Scientist: The starting design is a 93-residue helical minibinder, and its target is small ribosomal subunit protein uS9.

Target: MVKARKEPVNAVQVFGRKKTATAVAYCKRGKGLLRVNGRPLDQIEPKVLQYKLQEPLLLLGKEKFAGVDIRIRVSGGGHVAQIYAIRQAISKALVSFYQKYVDEASRKELKDILTQYDRTLLVADPRRCEPKKFGGPGARARYQKSYR

Starting design: PSPEELYRRLVAVLSPAERRVFEEHPEVLNTLLAIMSDEEVDFDERAENFREQLVEMVAEDRFGGDVGKARAKVAEVIRIVRRARRRAERAAQ

The two are predicted to dock like this:
């Protein structure tokens, strides 16, 4: 008889977001696997933004991730927004895992490193435009282009 | 299945009114689609684990911090998804 694998494992669930993009992360004790929609992190497009995806790993050190498996599912938004949602989900997952299953001093160290570099790794950008209010060309006033 | 394929399956069994609810709250919909795309975890259990995070997000984004209104809306979206999943399951018989 096969028991359900519902055993309490050391795991946390978090999500990251940017605009309408949402990345849901499941982080559990593991061996350093990092997957996004079933694919390795380094296969995520667009490649020009790969360095943004790698920021949490580079800032905290890959050894911090070696004891966990992180699975991420992302939906919504555009490709750029998804990248930012994913990077936030990775950062929040590790910080939450350390808070719950390691210790508070280690969690604080990780949080401080990430926040000092870029607060949006852990917190949604509070300066985003309100998505819908009339008074401009409309809620989807994307006709304007070209800021460099 | 991808979140995009799951969306197409849900849309095929939703009423226009139910679809409008999703379109008004893409942040909740996209979270639920991402949850559904991970078949290794039970949807109802995982959706419940994220309920409070969704309520907080919706309250902040849509209702000026009104948790009661946000909770009602999140519950409505989750109910619609559950109903749509049951409808899709029956149609496969």
């Amino acid at each position: 008889m096969v028991k359900a694998r519902k055993e309490p494992v050391n795991a946390v669930q978090v999500f990251g977001r940017k605009k309408t993009a949402t990345a849901v992360a499941y982080c559990k004790r593991g061996k350093g696997l990092l997957r996004v929609n079933g694919r390795p992190l380094d296969q995520i497009e667009p490649k020009v933004l790969q360095y943004k995806l790698q920021e949490p790993l580079l800032l905290l050190g890959k050894e911090k991730f070696a004891g966990v498996d992180i699975r991420i599912r992302v939906s919504g938004g555009g490709h750029v927004a998804q990248i930012y949602a994913i990077r936030q989900a990775i950062s929040k997952a590790l910080v939450s895992f350390y808070q719950k299953y390691v210790d508070e001093a280690s969690r604080k160290e990780l949080k401080d490193i990430l926040t000092q570099y870029d607060r949006t790794l852990l917190v949604a950008d509070p300066r985003r435009c309100e998505p819908k209010k009339f008074g401009g060309p409309g809620a989807r006033a994307r006709y304007q282009k070209s800021y460099r | 299945p991808s979140p995009e394929e799951l969306y197409r399956r849900l849309v095929a069994v939703l009423s226009p009114a139910e679809r409008r609810v999703f379109e008004e709250h893409p942040e909740v919909l996209n979270t639920l689609l991402a949850i559904m795309s991970d078949e290794e975890v039970d949807f109802d259990e995982r959706a419940e684990n994220f309920r409070e995070q969704l309520v907080e997000m919706v309250a902040e984004d849509r209702f000026g911090g009104d948790v009661g209104k946000a909770r009602a809306k999140v519950a409505e979206v989750i109910r619609i998804v559950r109903r749509a999943r049951r409808r899709a399951e029956r149609a496969a018989q």

How does the binder sit on the target?

Colleague: The prediction cannot place it with confidence. Every structure and outcome we discuss is computed, with no laboratory measurement behind it.

Scientist: The first trial is Thr31→Ile in the binder's third helix, where the threonine has no reliable contacts to describe. Would dropping it from the panel mean missing a better binder?

Colleague: Yes, keep it; it is predicted to bind far better and becomes the current lead. The binder now settles on the target's strands, with Ile31 against target Phe15, Thr22 and Val24. Trading a hydroxyl for more hydrocarbon probably suits this largely nonpolar patch.

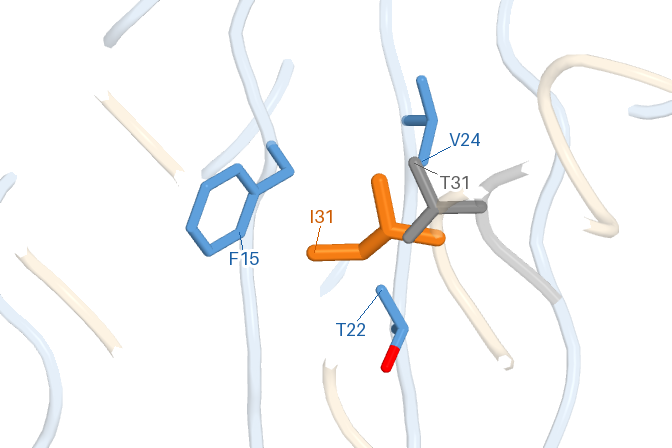
Thr31→Ile, with the old side chain in gray, the new one in orange, and target Phe15, Thr22 and Val24 in blue. In every panel, a dashed line is a polar contact in that particular model; the text goes by what most predictions agree on, which may be fewer bonds.

Scientist: Binder Arg46, in the fourth helix, hydrogen-bonds to target Gln13 through both backbone and side chain, rests against it and target Tyr26, and lies near the like charge of target Arg71. Does Arg46→Gln push affinity up or down?

Colleague: Far down, in the prediction. Gln46 still touches target Gln13, but without the hydrogen bonds. The binder shifts, bringing its Pro3 to target Ser75 and its Asn30 to target Thr20 and Thr22. In this lead, the arginine's bonds seem to outweigh any charge repulsion.

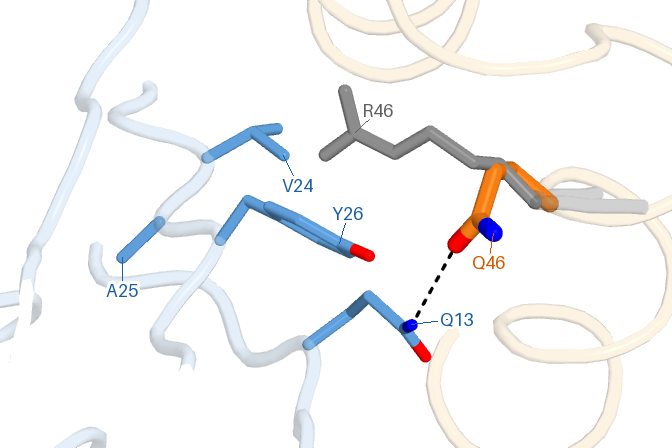
Arg46→Gln beside target Gln13, Val24 and Tyr26.

Scientist: Binder Ile31 lies on target Phe15, Thr22 and Val24. Could Ile31→Phe give a tighter hold?

Colleague: No, the modelled hold is far looser, and the binder has no dependable placement. The patch seems to want a nonpolar group of limited size, and an aromatic ring may not fit.

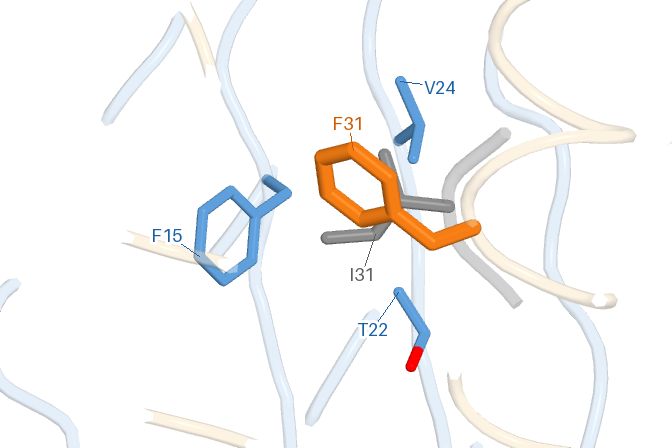
Ile31→Phe with target Phe15, Thr22 and Val24.

Scientist: Gln53, in the binder's fourth helix, hydrogen-bonds to the backbone of target Gln13 and leans on target Phe15. Explain whether Gln53→Lys gains or loses affinity against the current lead.

Colleague: It loses a great deal of predicted affinity, and the docking becomes uncertain. Glutamine's amide can both donate and accept hydrogen bonds at a strand's backbone, so a charged amine is probably a poor substitute.

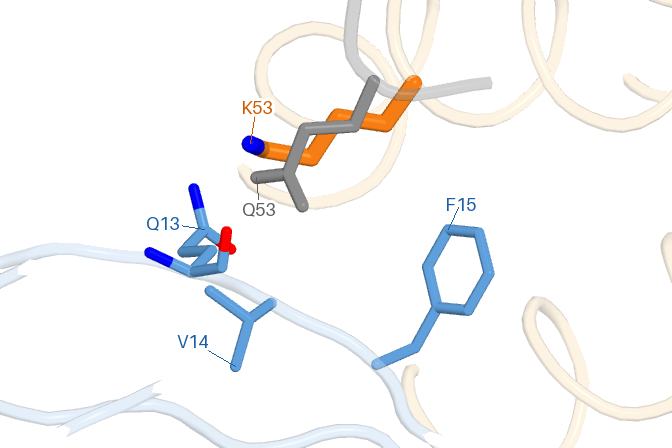
Gln53→Lys beside target Gln13, Val14 and Phe15.

Scientist: Back to binder Arg46, with its bonds to target Gln13 and its contact with target Tyr26. Does Arg46→Leu tend to improve or spoil binding?

Colleague: It is predicted to spoil it badly, leaving no trustworthy arrangement. Leucine removes the like charge but has no polar group, which again suggests that this lead relies on the hydrogen bonding there.

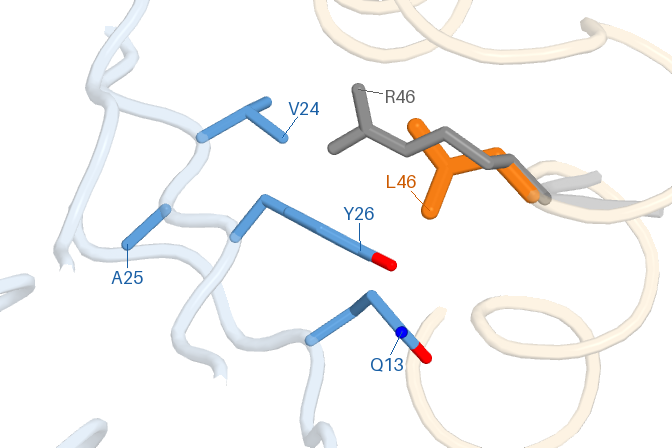
Arg46→Leu with target Gln13, Val24 and Tyr26.

Scientist: Arg62, in the binder's fourth helix, has no lasting contact with the target. How does Arg62→Glu alter the interaction?

Colleague: Its computed strength is about the same, so the mutation is not kept. Glu62 finds no steady partner either, which may explain why reversing the charge matters little. The binder does move, with its Glu27 forming a salt bridge to target Arg17 and its Ala34 meeting target Arg73, for no net benefit.

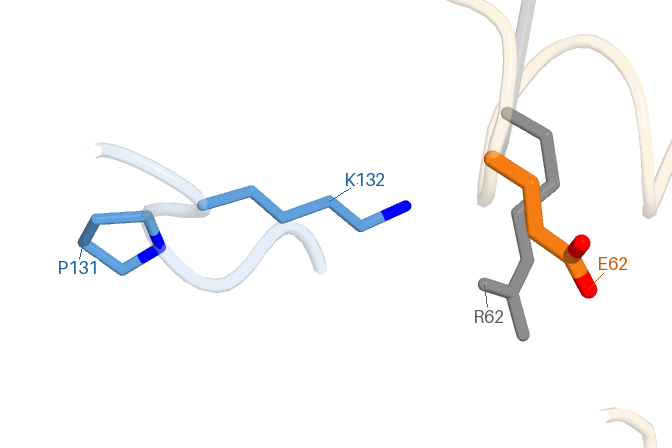
Arg62→Glu with target Pro131 and Lys132.

Scientist: Ala34, in the binder's third helix, sits against target Val24. If I drop Ala34→Arg, do I miss a better binder?

Colleague: No, drop it; predicted binding declines steeply, and the binder cannot be placed reliably. A long, positive side chain may be crowded here and repelled by nearby target Arg73.

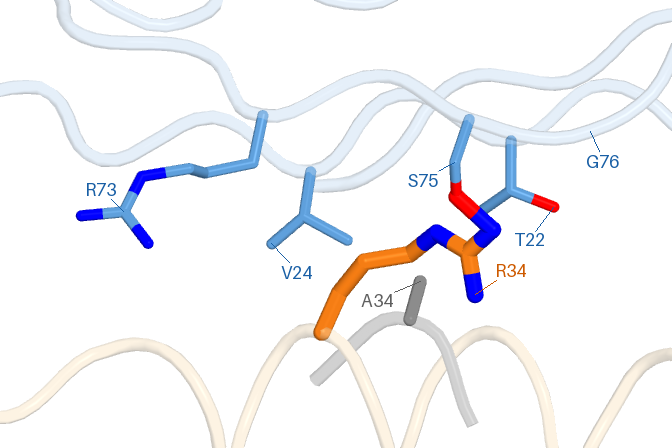
Ala34→Arg with target Thr22, Val24, Arg73 and Ser75.

Scientist: Binder Gln53 still holds the backbone of target Gln13 and touches target Phe15. What is your view of Gln53→His: affinity up or down?

Colleague: Down sharply, as modelled, with no settled position for the binder. Histidine can form hydrogen bonds, but its ring probably cannot match glutamine's reach and geometry. As with lysine, polarity alone seems insufficient.

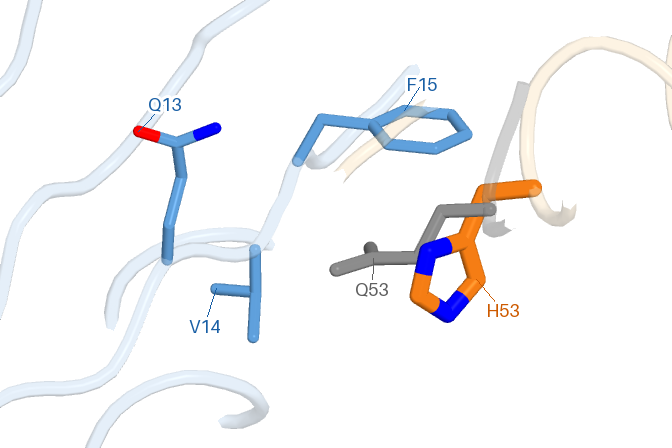
Gln53→His beside target Gln13, Val14 and Phe15.

Scientist: Leu29, in the binder's third helix, makes no consistent target contact. Could Leu29→Glu tighten the hold?

Colleague: No, the predicted hold stays similar, and the current lead stands. Glu29 is also unengaged, which is probably why. The binder shifts so that its Pro3 and Ala34 meet target Arg73, while its Glu27 replaces its Ile31 against target Thr22.

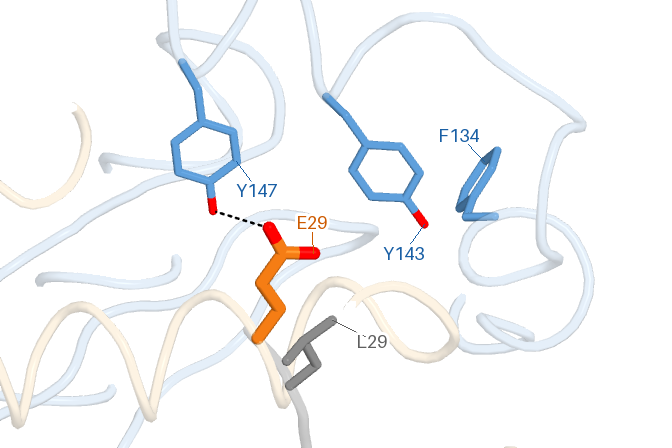
Leu29→Glu with target Phe134, Tyr143 and Tyr147.

Scientist: This trial pairs Ala34→Val with Asn49→Tyr. Binder Ala34 touches target Val24, while Asn49, in the binder's fourth helix, only grazes target Gln13. Does the variant gain or lose affinity?

Colleague: It gains predicted affinity, and both mutations join Ile31 in the current lead. Val34 spans target Thr22, Val24 and Arg73. Tyr49 lies along target Val12 and Gln13, hydrogen-bonding to the latter's backbone. Both plausibly fill unused space, though this trial cannot divide the credit.

Elsewhere, binder Pro3 and Glu4 reach target Ser75, and binder Ile31 leaves target Val24. Binder Arg46 gives up its backbone bond to target Gln13 and its contact with target Tyr26.

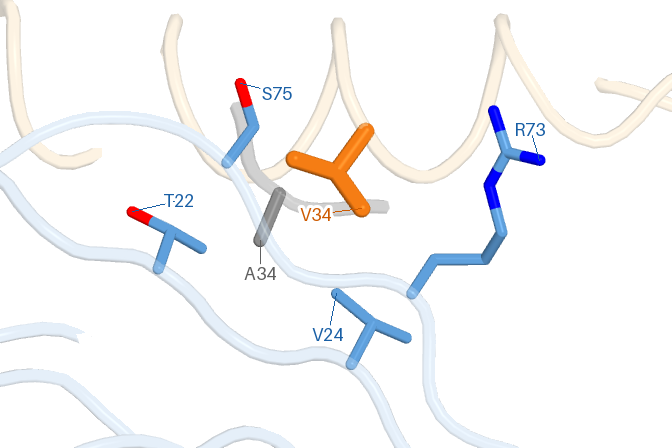
Ala34→Val with target Thr22, Val24, Arg73 and Ser75.

Scientist: In this lead, binder Arg46 retains a hydrogen bond to target Gln13 and remains near target Arg71. Tell me whether Arg46→Gln improves or spoils binding here.

Colleague: It is predicted to improve it, and it is carried forward. Gln46 rests against target Gln13 and Tyr26, and binder Leu54 gains contact with target Phe15. The same mutation was very costly earlier. Perhaps, with binder Tyr49 now securing target Gln13, the arginine is dispensable and relieving its repulsion pays off.

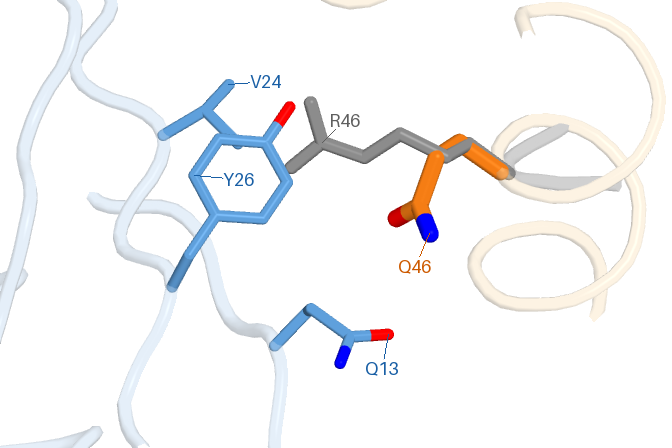
Arg46→Gln with target Gln13, Val24 and Tyr26.

Scientist: Asp61, in the binder's fourth helix, forms a salt bridge with target Arg17. State how Asp61→Glu alters the interaction.

Colleague: The modelled interaction is enhanced, so Glu61 enters the current lead. It forms the same salt bridge, so the contacts alone do not explain the gain. The extra methylene may let the charges meet more comfortably.

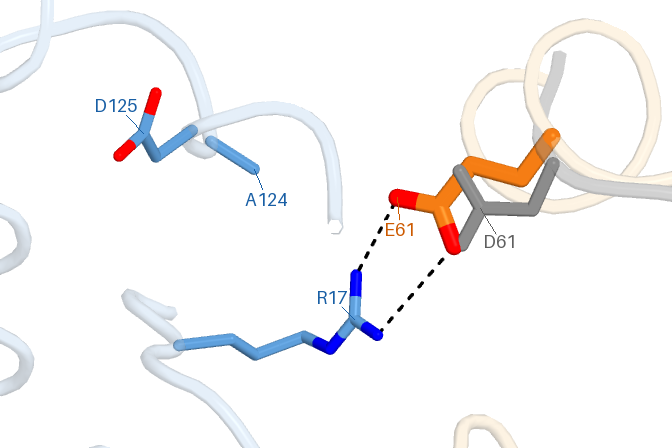
Asp61→Glu with target Arg17, Ala124 and Asp125.

Scientist: Binder Met57, on the same helix, lies across target Phe15 and Arg17. Would leaving out Met57→Gln mean missing a better binder?

Colleague: No, leave it out; computed binding falls a long way. Gln57 keeps target Phe15 and hydrogen-bonds to target Gln13, but loses target Arg17. The binder shifts, taking its Ile31 off target Thr22 and its Gln53 off target Phe15. A new hydrogen bond apparently cannot replace methionine's flexible, nonpolar packing.

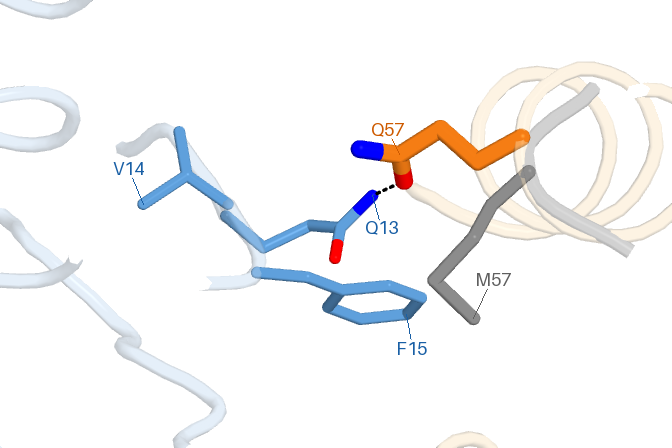
Met57→Gln, with the old binder laid onto the new pose, beside target Gln13, Val14 and Phe15.

Scientist: Next come Tyr49→Ser and Phe50→Met together. Binder Tyr49 touches target Val12 and Gln13 and bonds to the latter's backbone, while its neighbour Phe50 covers target Gln13, Val14, Phe15 and Val24. Which way does affinity go?

Colleague: Far down, by the prediction. Ser49 hydrogen-bonds to target Gln13 but lacks the tyrosine's packing, while Met50 touches the same residues as the phenylalanine. Binder Glu40 and Val41 also stop resting on target Arg71 and Tyr26, respectively. Losing the rings probably loosens the fit, but neither mutation can be blamed alone.

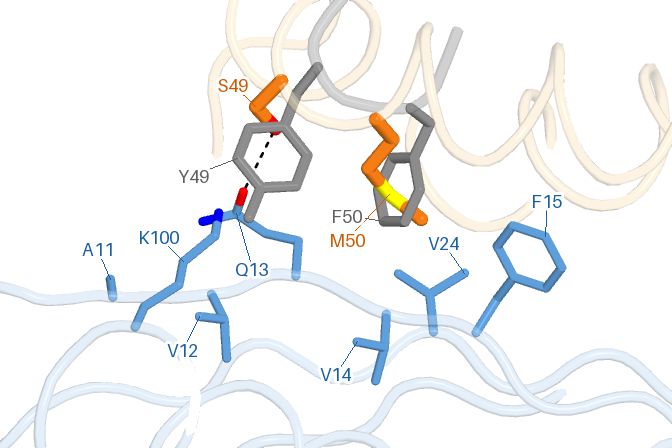
Tyr49→Ser and Phe50→Met with target Val12, Gln13, Val14, Phe15 and Val24.

Scientist: Take binder Tyr49 alone, on target Val12 and Gln13 with that backbone bond. Could Tyr49→Phe give a tighter hold?

Colleague: No, a looser hold is expected. Phe49 still touches target Gln13, but loses the hydrogen bond and target Val12. Only the hydroxyl is removed, so it likely both supplies the bond and positions the ring.

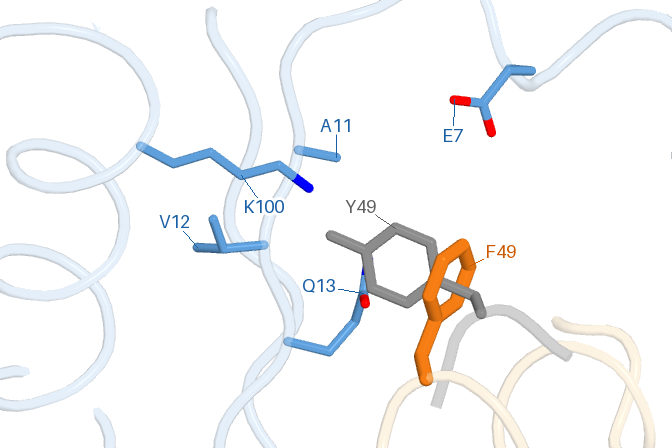
Tyr49→Phe with target Ala11, Val12, Gln13 and Lys100.

Scientist: And binder Phe50 alone, over target Gln13, Val14, Phe15 and Val24: does Phe50→Val gain or lose affinity?

Colleague: It loses heavily in the prediction. Val50 reaches only target Gln13 and Phe15. Binder Tyr49 loses target Val12 and its bond to the target backbone, and binder Glu40 no longer leans on target Arg71. Binder Gln53 picks up target Val14 and a bond to the backbone of target Phe15, without making up the loss. Valine seems too small to seat this helix well.

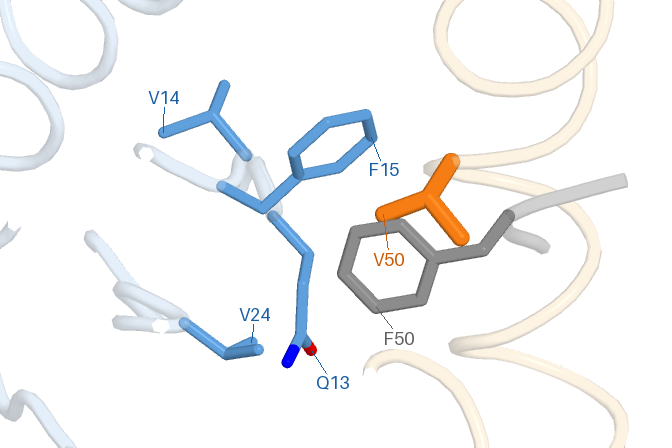
Phe50→Val with target Gln13, Val14, Phe15 and Val24.

Scientist: Asp38, in a binder loop, forms a salt bridge with target Arg71 and touches target Arg73, while binder Glu61 pairs with target Arg17. Do Asp38→Thr and Glu61→Ser together improve or spoil binding?

Colleague: They are predicted to spoil it severely, and the binder's placement becomes unreliable. Each removes a negative charge facing a target arginine. That is the likely cause, though their separate shares are unknown.

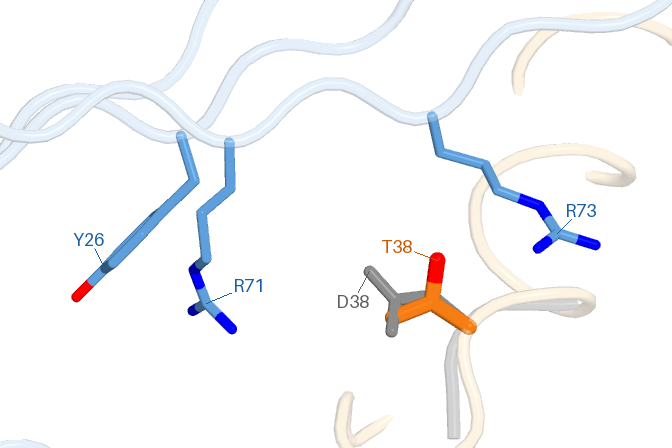
Asp38→Thr with target Tyr26, Arg71 and Arg73.

Scientist: Which design is best overall?

Colleague: The one carrying Thr31→Ile, Ala34→Val, Arg46→Gln, Asn49→Tyr and Asp61→Glu. It has a confidently modelled interface and is predicted to bind far better than the start.

Final design: PSPEELYRRLVAVLSPAERRVFEEHPEVLNILLVIMSDEEVDFDEQAEYFREQLVEMVAEERFGGDVGKARAKVAEVIRIVRRARRRAERAAQ

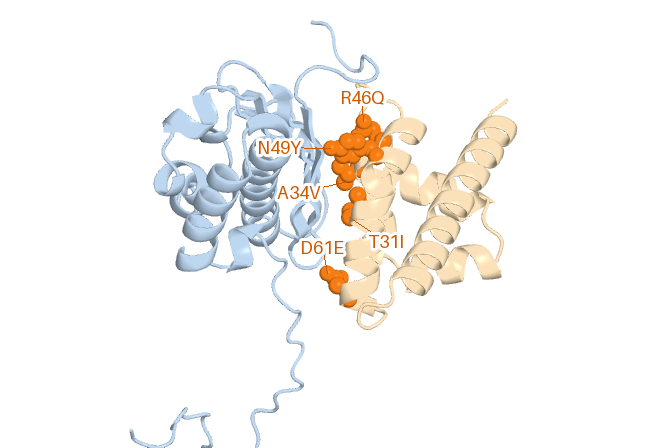
The whole final complex, with the target in pale blue, the binder in pale orange, and side chains that differ from the start as orange spheres.

Scientist: So what does this target want from a binder?

Colleague: The predictions favor well-fitted nonpolar side chains over the strand surface around target Phe15, Thr22 and Val24. On the binder, that means isoleucine at 31, phenylalanine at 50, methionine at 57 and a compact residue at 34, where valine's gain is seen only alongside Tyr49. They also favor hydrogen bonds to the backbone of target Gln13 from binder Tyr49 and Gln53, and acidic groups facing the arginines: binder Asp38 and Glu40 at target Arg71, and binder Glu61 at target Arg17.

They disfavor an aromatic ring at binder position 31, arginine at 34, a small side chain at 50, glutamine at 57, and removal of the Tyr49 hydroxyl, the Gln53 amide, or the acids at 38 and 61 together. Position 46 depends on its surroundings: neutral glutamine is favored over arginine only once binder Val34 and Tyr49 are in place.